The target is a LysR family transcriptional regulator from Pseudomonadota.

Target sequence: MESLLTAPLVEKLLKDEIDVLISVDPMFNDDRWVRREIYRESFLVLSKDKIGNPCTIEDLQRLSITRPYISYGAGSQDKIVCDRFLRSLNVRPLETVTASSSYVITGLVHELNGWALLTPTNALSGKTFLDNLQWAPLPEGKQLLRSTWVVGDSFNREQQVDLVCKLAQEALKDKFAPHIKNFAPGLANYIEIVSQD

Starting nanobody sequence, numbered sequentially along the chain: QVQLQESGGGLVQSGGSLRLSCAASRNPFDYAGMGWYRQAPGNQRELVASIDLADSTKYVDSVKGRFTISRDIAENTVYLQMNSLNPEDTAVYYCKGILGGSSRGNDYWGKGTQVTVSS

A model of the two together, with the target as the first chain:
Amino acid sequence: MESLLTAPLVEKLLKDEIDVLISVDPMFNDDRWVRREIYRESFLVLSKDKIGNPCTIEDLQRLSITRPYISYGAGSQDKIVCDRFLRSLNVRPLETVTASSSYVITGLVHELNGWALLTPTNALSGKTFLDNLQWAPLPEGKQLLRSTWVVGDSFNREQQVDLVCKLAQEALKDKFAPHIKNFAPGLANYIEIVSQD
Amino acid sequence: QVQLQESGGGLVQSGGSLRLSCAASRNPFDYAGMGWYRQAPGNQRELVASIDLADSTKYVDSVKGRFTISRDIAENTVYLQMNSLNPEDTAVYYCKGILGGSSRGNDYWGKGTQVTVSS
Repeated sequence: MESLLTAPLVEKLLKDEIDVLISVDPMFNDDRWVRREIYRESFLVLSKDKIGNPCTIEDLQRLSITRPYISYGAGSQDKIVCDRFLRSLNVRPLETVTASSSYVITGLVHELNGWALLTPTNALSGKTFLDNLQWAPLPEGKQLLRSTWVVGDSFNREQQVDLVCKLAQEALKDKFAPHIKNFAPGLANYIEIVSQD
Repeated sequence: QVQLQESGGGLVQSGGSLRLSCAASRNPFDYAGMGWYRQAPGNQRELVASIDLADSTKYVDSVKGRFTISRDIAENTVYLQMNSLNPEDTAVYYCKGILGGSSRGNDYWGKGTQVTVSS
């Protein structure tokens, strides 16, 4: 899994003796933690075959019985969430191929004439293949979102969590968002940098 | 409008069982996590159980083996099955959800449902 939060500025800050982490897990389960949402993404459908924009449930049903679904391997949180999402739409792929990374997934969608569910940032890891693929948001009213959080100990890390969140959001706005709009402008619409206050 | 609605509370004898339900008004895939807290009179609200979108669960030690949290995506409902209840479980039980879109105020709470365990 690739994360734009590994940007050099954020990595440098996080490596300076910080007891905070950046994760898709908000650490909801423990009163010990304070959390701040940095940004959120909407999962997209990637497909070699043509699909609607937005993708329709009928598109997903057709893909599920006619083309291989390319997925992360067992143990991936994204795999678990995407599988549950597809089941909630009564979409059951007949053939599933597993892959080790988002880059490999996008490549296999291309090479095997398949389809996948990926966040915009994960799809960008396979940018080389995107020019020859279709992508679209999920069906109207059927969103799947993934939030990325800064988490730290509520006792003594709240100011650090706030600072890291602010710096990450600034880096996303100043460096990443302009970059994405330049080479994949439509994808930026599915990445939301969360407003402070 | 975010709404969480609990149901299933009530009076039960020690050793009995109850099942709490929390119906959510939003697409269940909008929530990063959901769970149950409880508050006995004079005490602070405490976590009981939680579940994320991947069905990863956590429990406070005092309820492990007795309580089970589960989620029904199709019905947009989270459940708390409470078995082997004892009087110390008496509290108001609150459903909690974490919804994205705001850095600070993403926690949403239901109104609560009373659980009373008689000896």

All structures and binding effects described here are predictions, and none of these binders has been made or tested.

The first design carries G100I in CDR3, and predicted affinity rises. The glycine only grazes the target's E37, R40 and S147, whereas isoleucine packs against its L145. A branched hydrocarbon side chain probably helps by covering nonpolar surface that glycine cannot reach. This design becomes the incumbent, the best so far and the basis for further mutations.

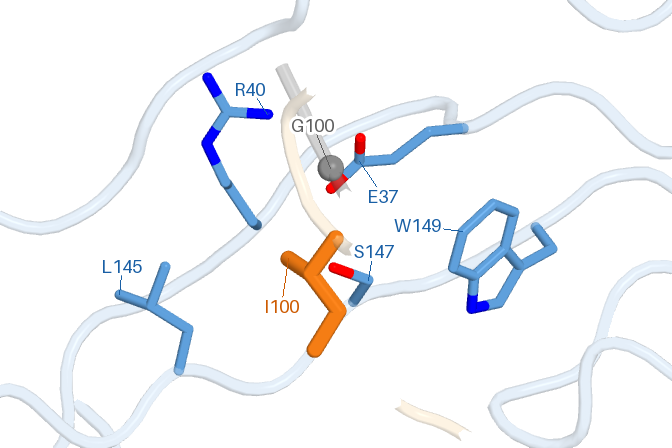
G100I beside target residues E37, R40, L145, S147 and W149, with the old side chain in gray, the new one in orange and the target's residues in blue. Throughout, dashed lines are the polar contacts of just the one model drawn; a bond that most other predictions lack is treated as absent in the text.

With I98F and S102Y, both in CDR3, predicted affinity falls sharply. In the incumbent, I98 fits against the target's P26, F28 and R35, while S102 brushes its E37. The variant cannot be placed reliably on the target, so its contacts are unknown. Either aromatic ring might be too bulky.

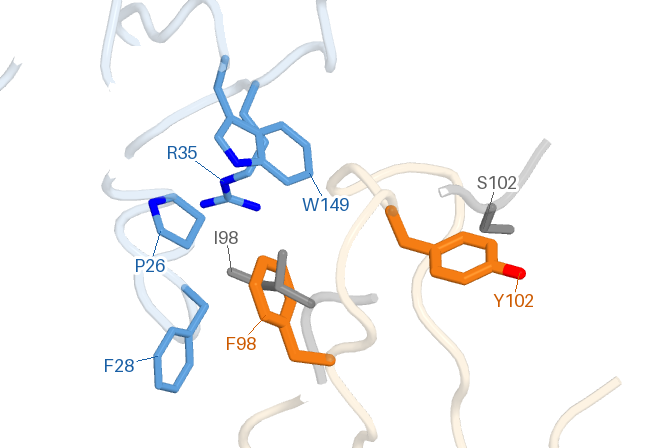
I98F and S102Y with target residues P26, F28, R35 and W149.

Pairing I51A in CDR2 with G101Q in CDR3 brings a large fall in predicted affinity. I51 hardly touches the target's F28, and the backbone of G101 forms a hydrogen bond to its E37. No dependable pose emerges. Alanine could weaken the nanobody's own packing, or glutamine could disturb the loop that makes the bond.

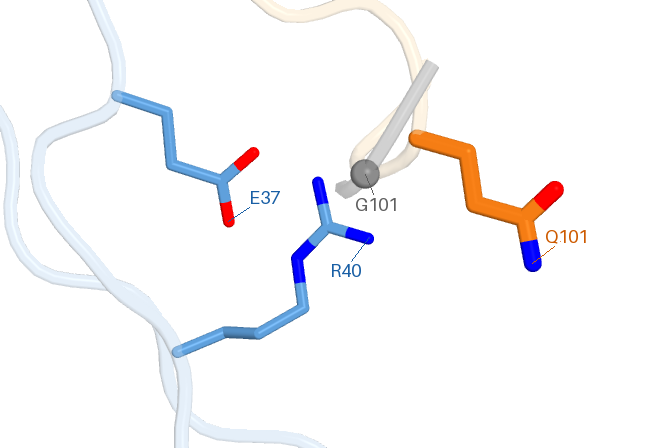
G101Q with target residues E37 and R40.

The next design combines I98L and I100N, and predicted affinity falls. The two isoleucines cover the target's P26, F28, R35 and L145, and with both replaced the binding position is uncertain. Leucine branches at a different carbon, while asparagine offers a polar amide to a nonpolar neighbor. Either could spoil the fit.

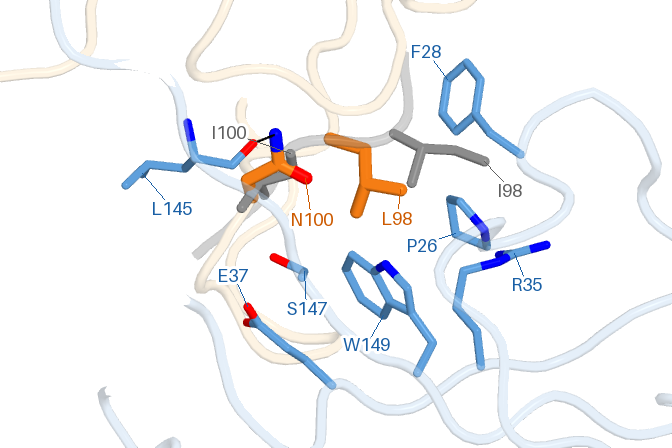
I98L and I100N with target residues P26, F28, R35, E37, L145, S147 and W149.

Predicted affinity drops steeply when L53F in CDR2 accompanies D107T in CDR3. The incumbent holds two target arginines here, R84 through a hydrogen bond from the backbone of L53 and R35 through a salt bridge with D107. Threonine lacks the charge for that bridge, and phenylalanine might displace the backbone, but the variant yields no trustworthy pose in which to check.

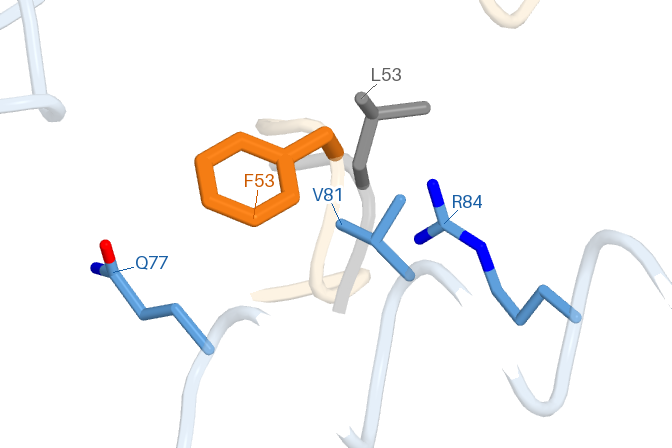
L53F with target residues Q77, V81 and R84.

G101A alone causes a large fall in predicted affinity. The glycine's backbone bonds to the target's E37, and adding a single methyl group leaves the complex without a well-defined arrangement. This position probably needs either glycine's small size or its unusual backbone freedom, which would also fit the result with glutamine.

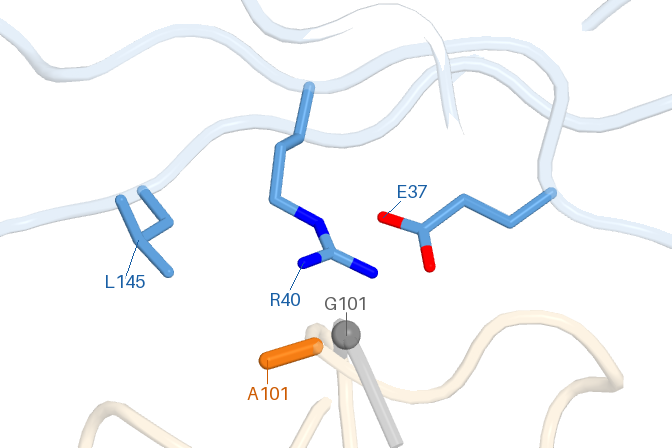
G101A with target residues E37, R40 and L145.

With S50P in CDR2 and K96R in CDR3, predicted affinity rises. Serine packs against the target's F28, and proline extends that contact to N29, perhaps while stiffening the binder's backbone. Arginine, like the lysine before it, sits near the positive charge of the target's R35, and the salt bridge from binder D107 to R35 disappears. The added packing is a plausible source of the gain, though this pair alone cannot establish it. Both mutations join G100I in the new incumbent.

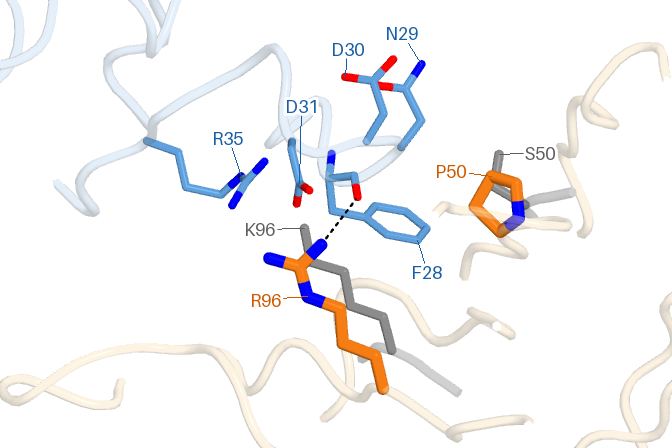
S50P and K96R with target residues F28, N29, D30, D31 and R35.

Introducing N106L into CDR3 makes predicted affinity fall a long way. The asparagine lies against the target's W149, and the leucine variant has no reliable pose. Leucine might seem a good partner for tryptophan, but N106 also forms a hydrogen bond to the target's E37 in the starting design, which suggests that its polar amide matters.

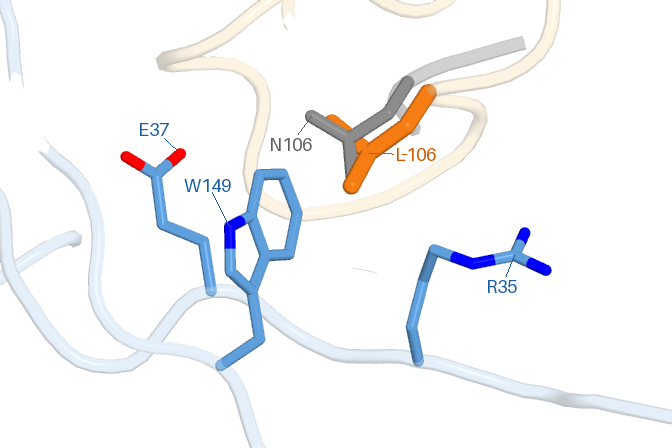
N106L with target residues R35, E37 and W149.

The CDR3 pair I100G and G105N also lowers predicted affinity greatly. I100 packs on the target's L145 and S147, while G105 has no lasting contact. The variant's placement is unresolved. Removing the isoleucine presumably surrenders the earlier gain, but the starting design also has glycine there, so an altered loop shape from G105N may contribute.

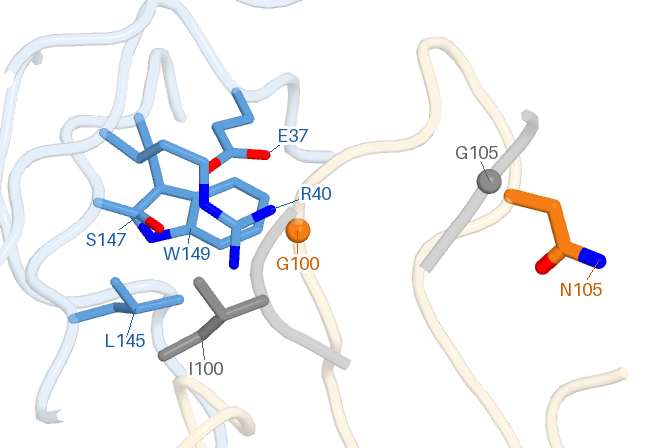
I100G and G105N with target residues E37, R40, L145, S147 and W149.

Reverting position 96 with R96K leaves predicted affinity about unchanged. Either side chain puts a positive charge near the target's R35, and binder D107 regains its salt bridge to that arginine without a clear net benefit. Because lysine and arginine perform alike here, S50P probably accounts for the earlier rise. The incumbent keeps R96.

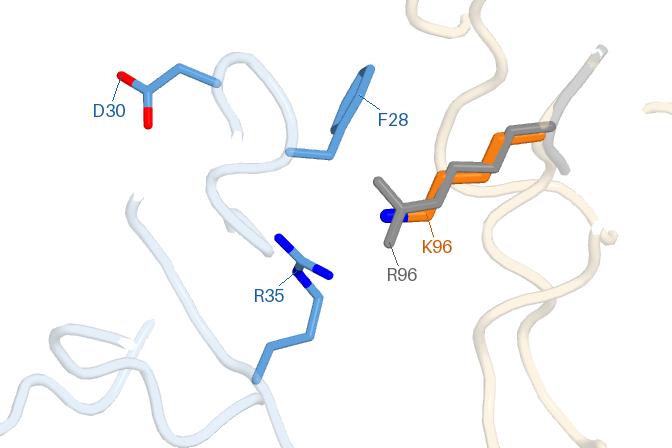
R96K with target residues F28, D30 and R35.

When R96K is joined by G33A in CDR1, predicted affinity rises substantially. Glycine only skims the target's F28, but alanine packs against it. K96 now packs on the target's F28 and D30 and forms a salt bridge with that aspartate, although it remains near R35. Framework residue Y37 also gains packing on F28 and hydrogen bonds to the target backbone at F28 and D30, while P50 loses its contact with N29.

Since R96K alone makes little difference, the gain points to G33A, possibly in cooperation with the lysine. The methyl group seems to seat the target loop so that several neighbors can engage it. This design becomes the incumbent.

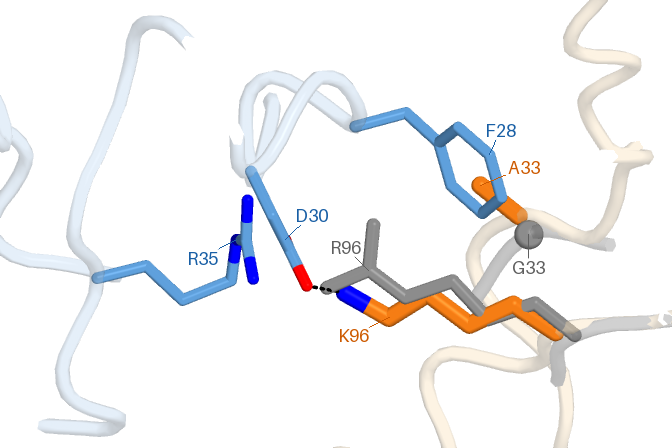
G33A and R96K with target residues F28, D30 and R35.

Combining G35D in CDR1 with D52N in CDR2 sends predicted affinity far down. N52 gains packing on the target's M27 and a hydrogen bond to its Q77, but D35 makes no stable contact where glycine lightly touched F28. The binder shifts, A33 and Y37 lose their packing on F28, and Y37 loses its bond to that residue's backbone. The new contacts apparently cannot compensate. A charged group beside the aromatic ring is one possible cause.

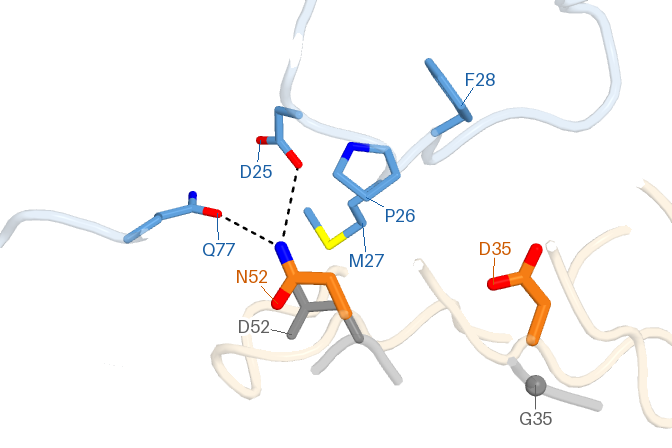
G35D and D52N with target residues D25, P26, M27, F28 and Q77.

Two mutations in the binder's CDR1, D30M and M34F, produce a large fall in predicted affinity. Methionine at position 30 packs on the target's L145, which aspartate scarcely reached, and position 34 stays marginal to F28. However, the binder moves, costing Y37 its hydrogen bond to the backbone of F28 and K96 its packing on the target's D30. Again a local gain coincides with a weaker hold on this target loop.

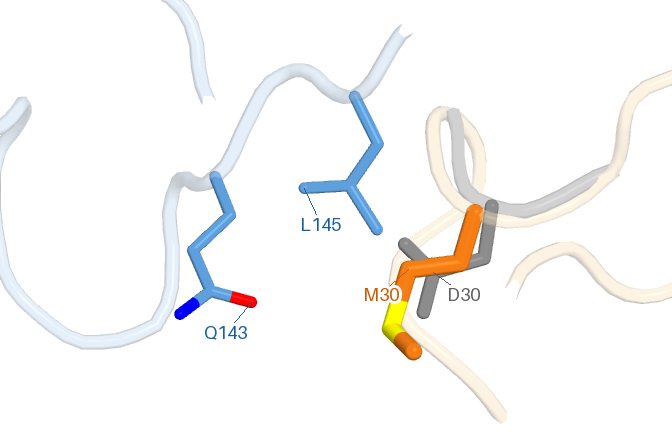
The binder's D30M with target residues Q143 and L145.

Predicted affinity falls heavily with D55N in CDR2 and D107S in CDR3. In the incumbent, D55 packs against the target's R84 and forms a salt bridge with it, while D107 pairs with R35. No credible pose is found for the variant. Neutralizing both aspartates rules out both bridges, which probably outweighs any relief of repulsion between D107 and the target's D30. Their individual shares are unknown.

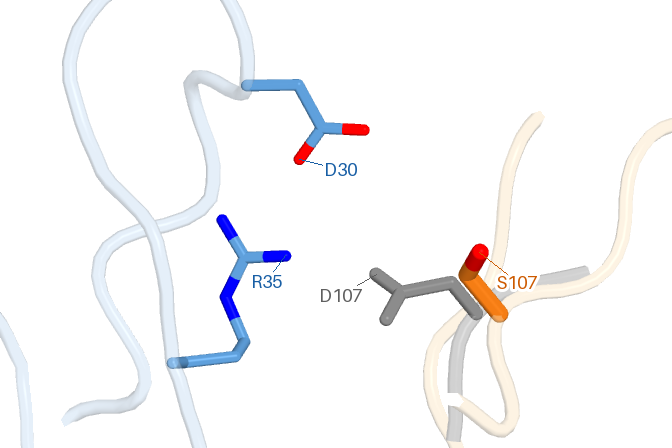
D107S, overlaid on the incumbent's pose, with target residues D30 and R35.

The single mutation K96Q gives a steep fall in predicted affinity. Lysine packs on the target's F28 and D30 and pairs with the aspartate's charge, whereas the glutamine variant has no settled binding position. Glutamine would remove the repulsion from the target's R35, yet cannot form the salt bridge. Together with the earlier tolerance of arginine, this suggests that a long, positive side chain suits the position.

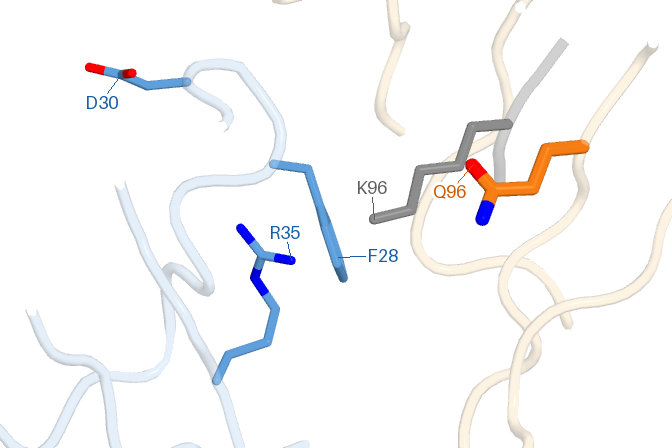
K96Q with target residues F28, D30 and R35.

With F29L in CDR1, predicted affinity falls sharply. Phenylalanine spans the target's R84, F85, S88 and L144, while leucine keeps only R84 and F85. Being hydrophobic is apparently not enough, as this patch seems to need the reach and broad face of the ring.

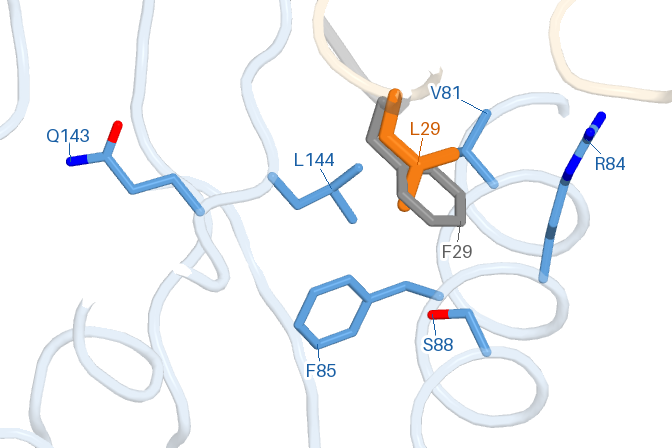
F29L with target residues V81, R84, F85, S88, Q143 and L144.

F29E together with S102E likewise brings a large fall in predicted affinity. E29 keeps no steady contact with the phenylalanine's patch, despite the target's R84 nearby, and position 102 merely trades a glancing touch on R40 for one on E37. Binder G101 gains a backbone hydrogen bond to E37, but N106 loses its bond to that residue, and L53 and I100 lose packing on the target's V81 and S147, respectively. Given the leucine result, losing the ring probably explains at least part of the fall.

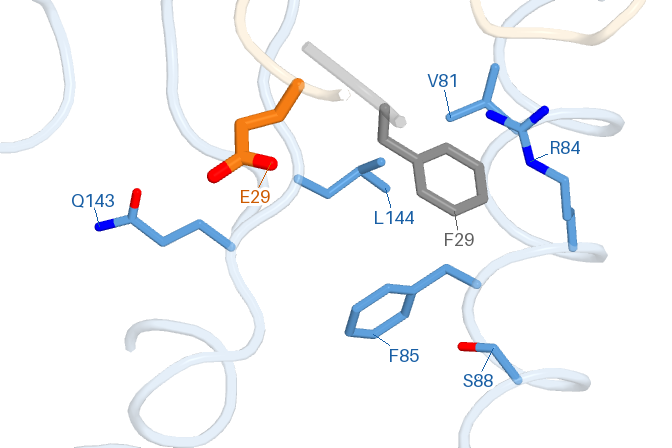
F29E with target residues V81, R84, F85, S88, Q143 and L144.

For G35N in CDR1 with N106S in CDR3, predicted affinity falls markedly. In the incumbent, G35 lies at the edge of the target's F28, while N106 bonds to E37 and packs on W149. The variant's pose is too uncertain to interpret. Serine may be too short to serve both partners, or asparagine may crowd the space around F28.

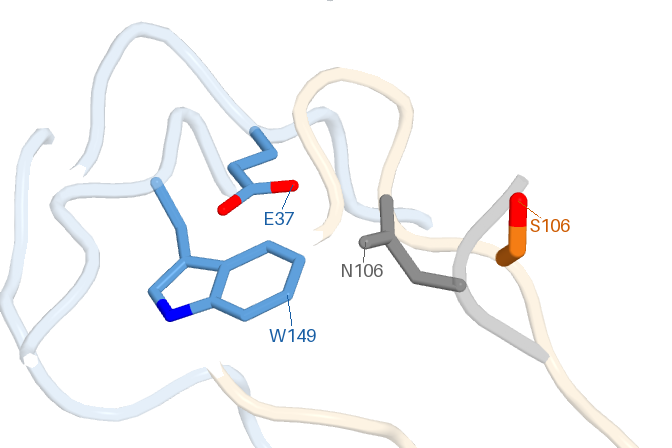
N106S, overlaid on the incumbent's pose, with target residues E37 and W149.

The best design overall is the one produced by G33A with R96K. It differs from the start by G33A, S50P and G100I, with position 96 back to lysine. Its interface is modelled with confidence, and its predicted affinity is far above that of the starting design.

Final sequence: QVQLQESGGGLVQSGGSLRLSCAASRNPFDYAAMGWYRQAPGNQRELVAPIDLADSTKYVDSVKGRFTISRDIAENTVYLQMNSLNPEDTAVYYCKGILIGSSRGNDYWGKGTQVTVSS

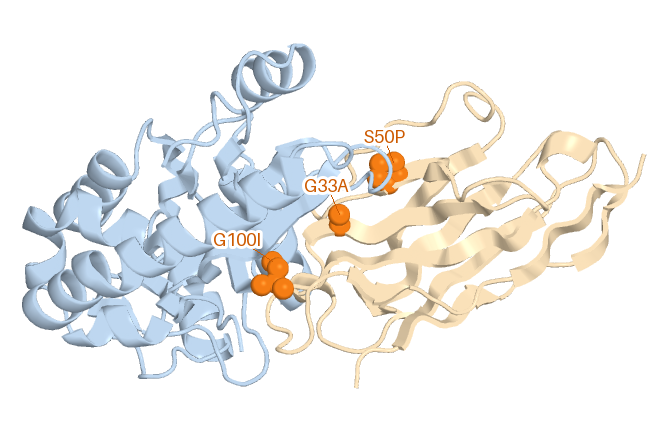
The whole final complex, with the target in pale blue, the binder in pale orange and the side chains that differ from the start as orange spheres.

The predictions favor a binder that closely surrounds the target's F28, using compact alanine at 33 and proline at 50 alongside Y37, L47, K96 and I98. Y37 also bonds to the backbone of that target loop, and a long, positive side chain at 96 pairs with the target's D30. Elsewhere, the predictions favor phenylalanine at 29 for the patch formed by the target's R84, F85, S88 and L144, isoleucine at 100 for its R40, L145 and S147, glycine at 101, and asparagine at 106 between its E37 and W149. Aspartates at 55 and 107 complement the target's R84 and R35, and L53 and A54 cover its V81 and I80, although the evidence for keeping L53, D55, I98 and D107 comes only from paired mutations.

The changes most clearly disfavored are a smaller side chain at 29, a neutral one at 96, any tested side chain at 101, and leucine at 106. Both designs that enlarge G35 also fare poorly, each with a second mutation present. Predicted affinity improves with modest additions of nonpolar packing that preserve the pose, and it suffers when a new contact comes at the expense of the hold on the target's F28 loop.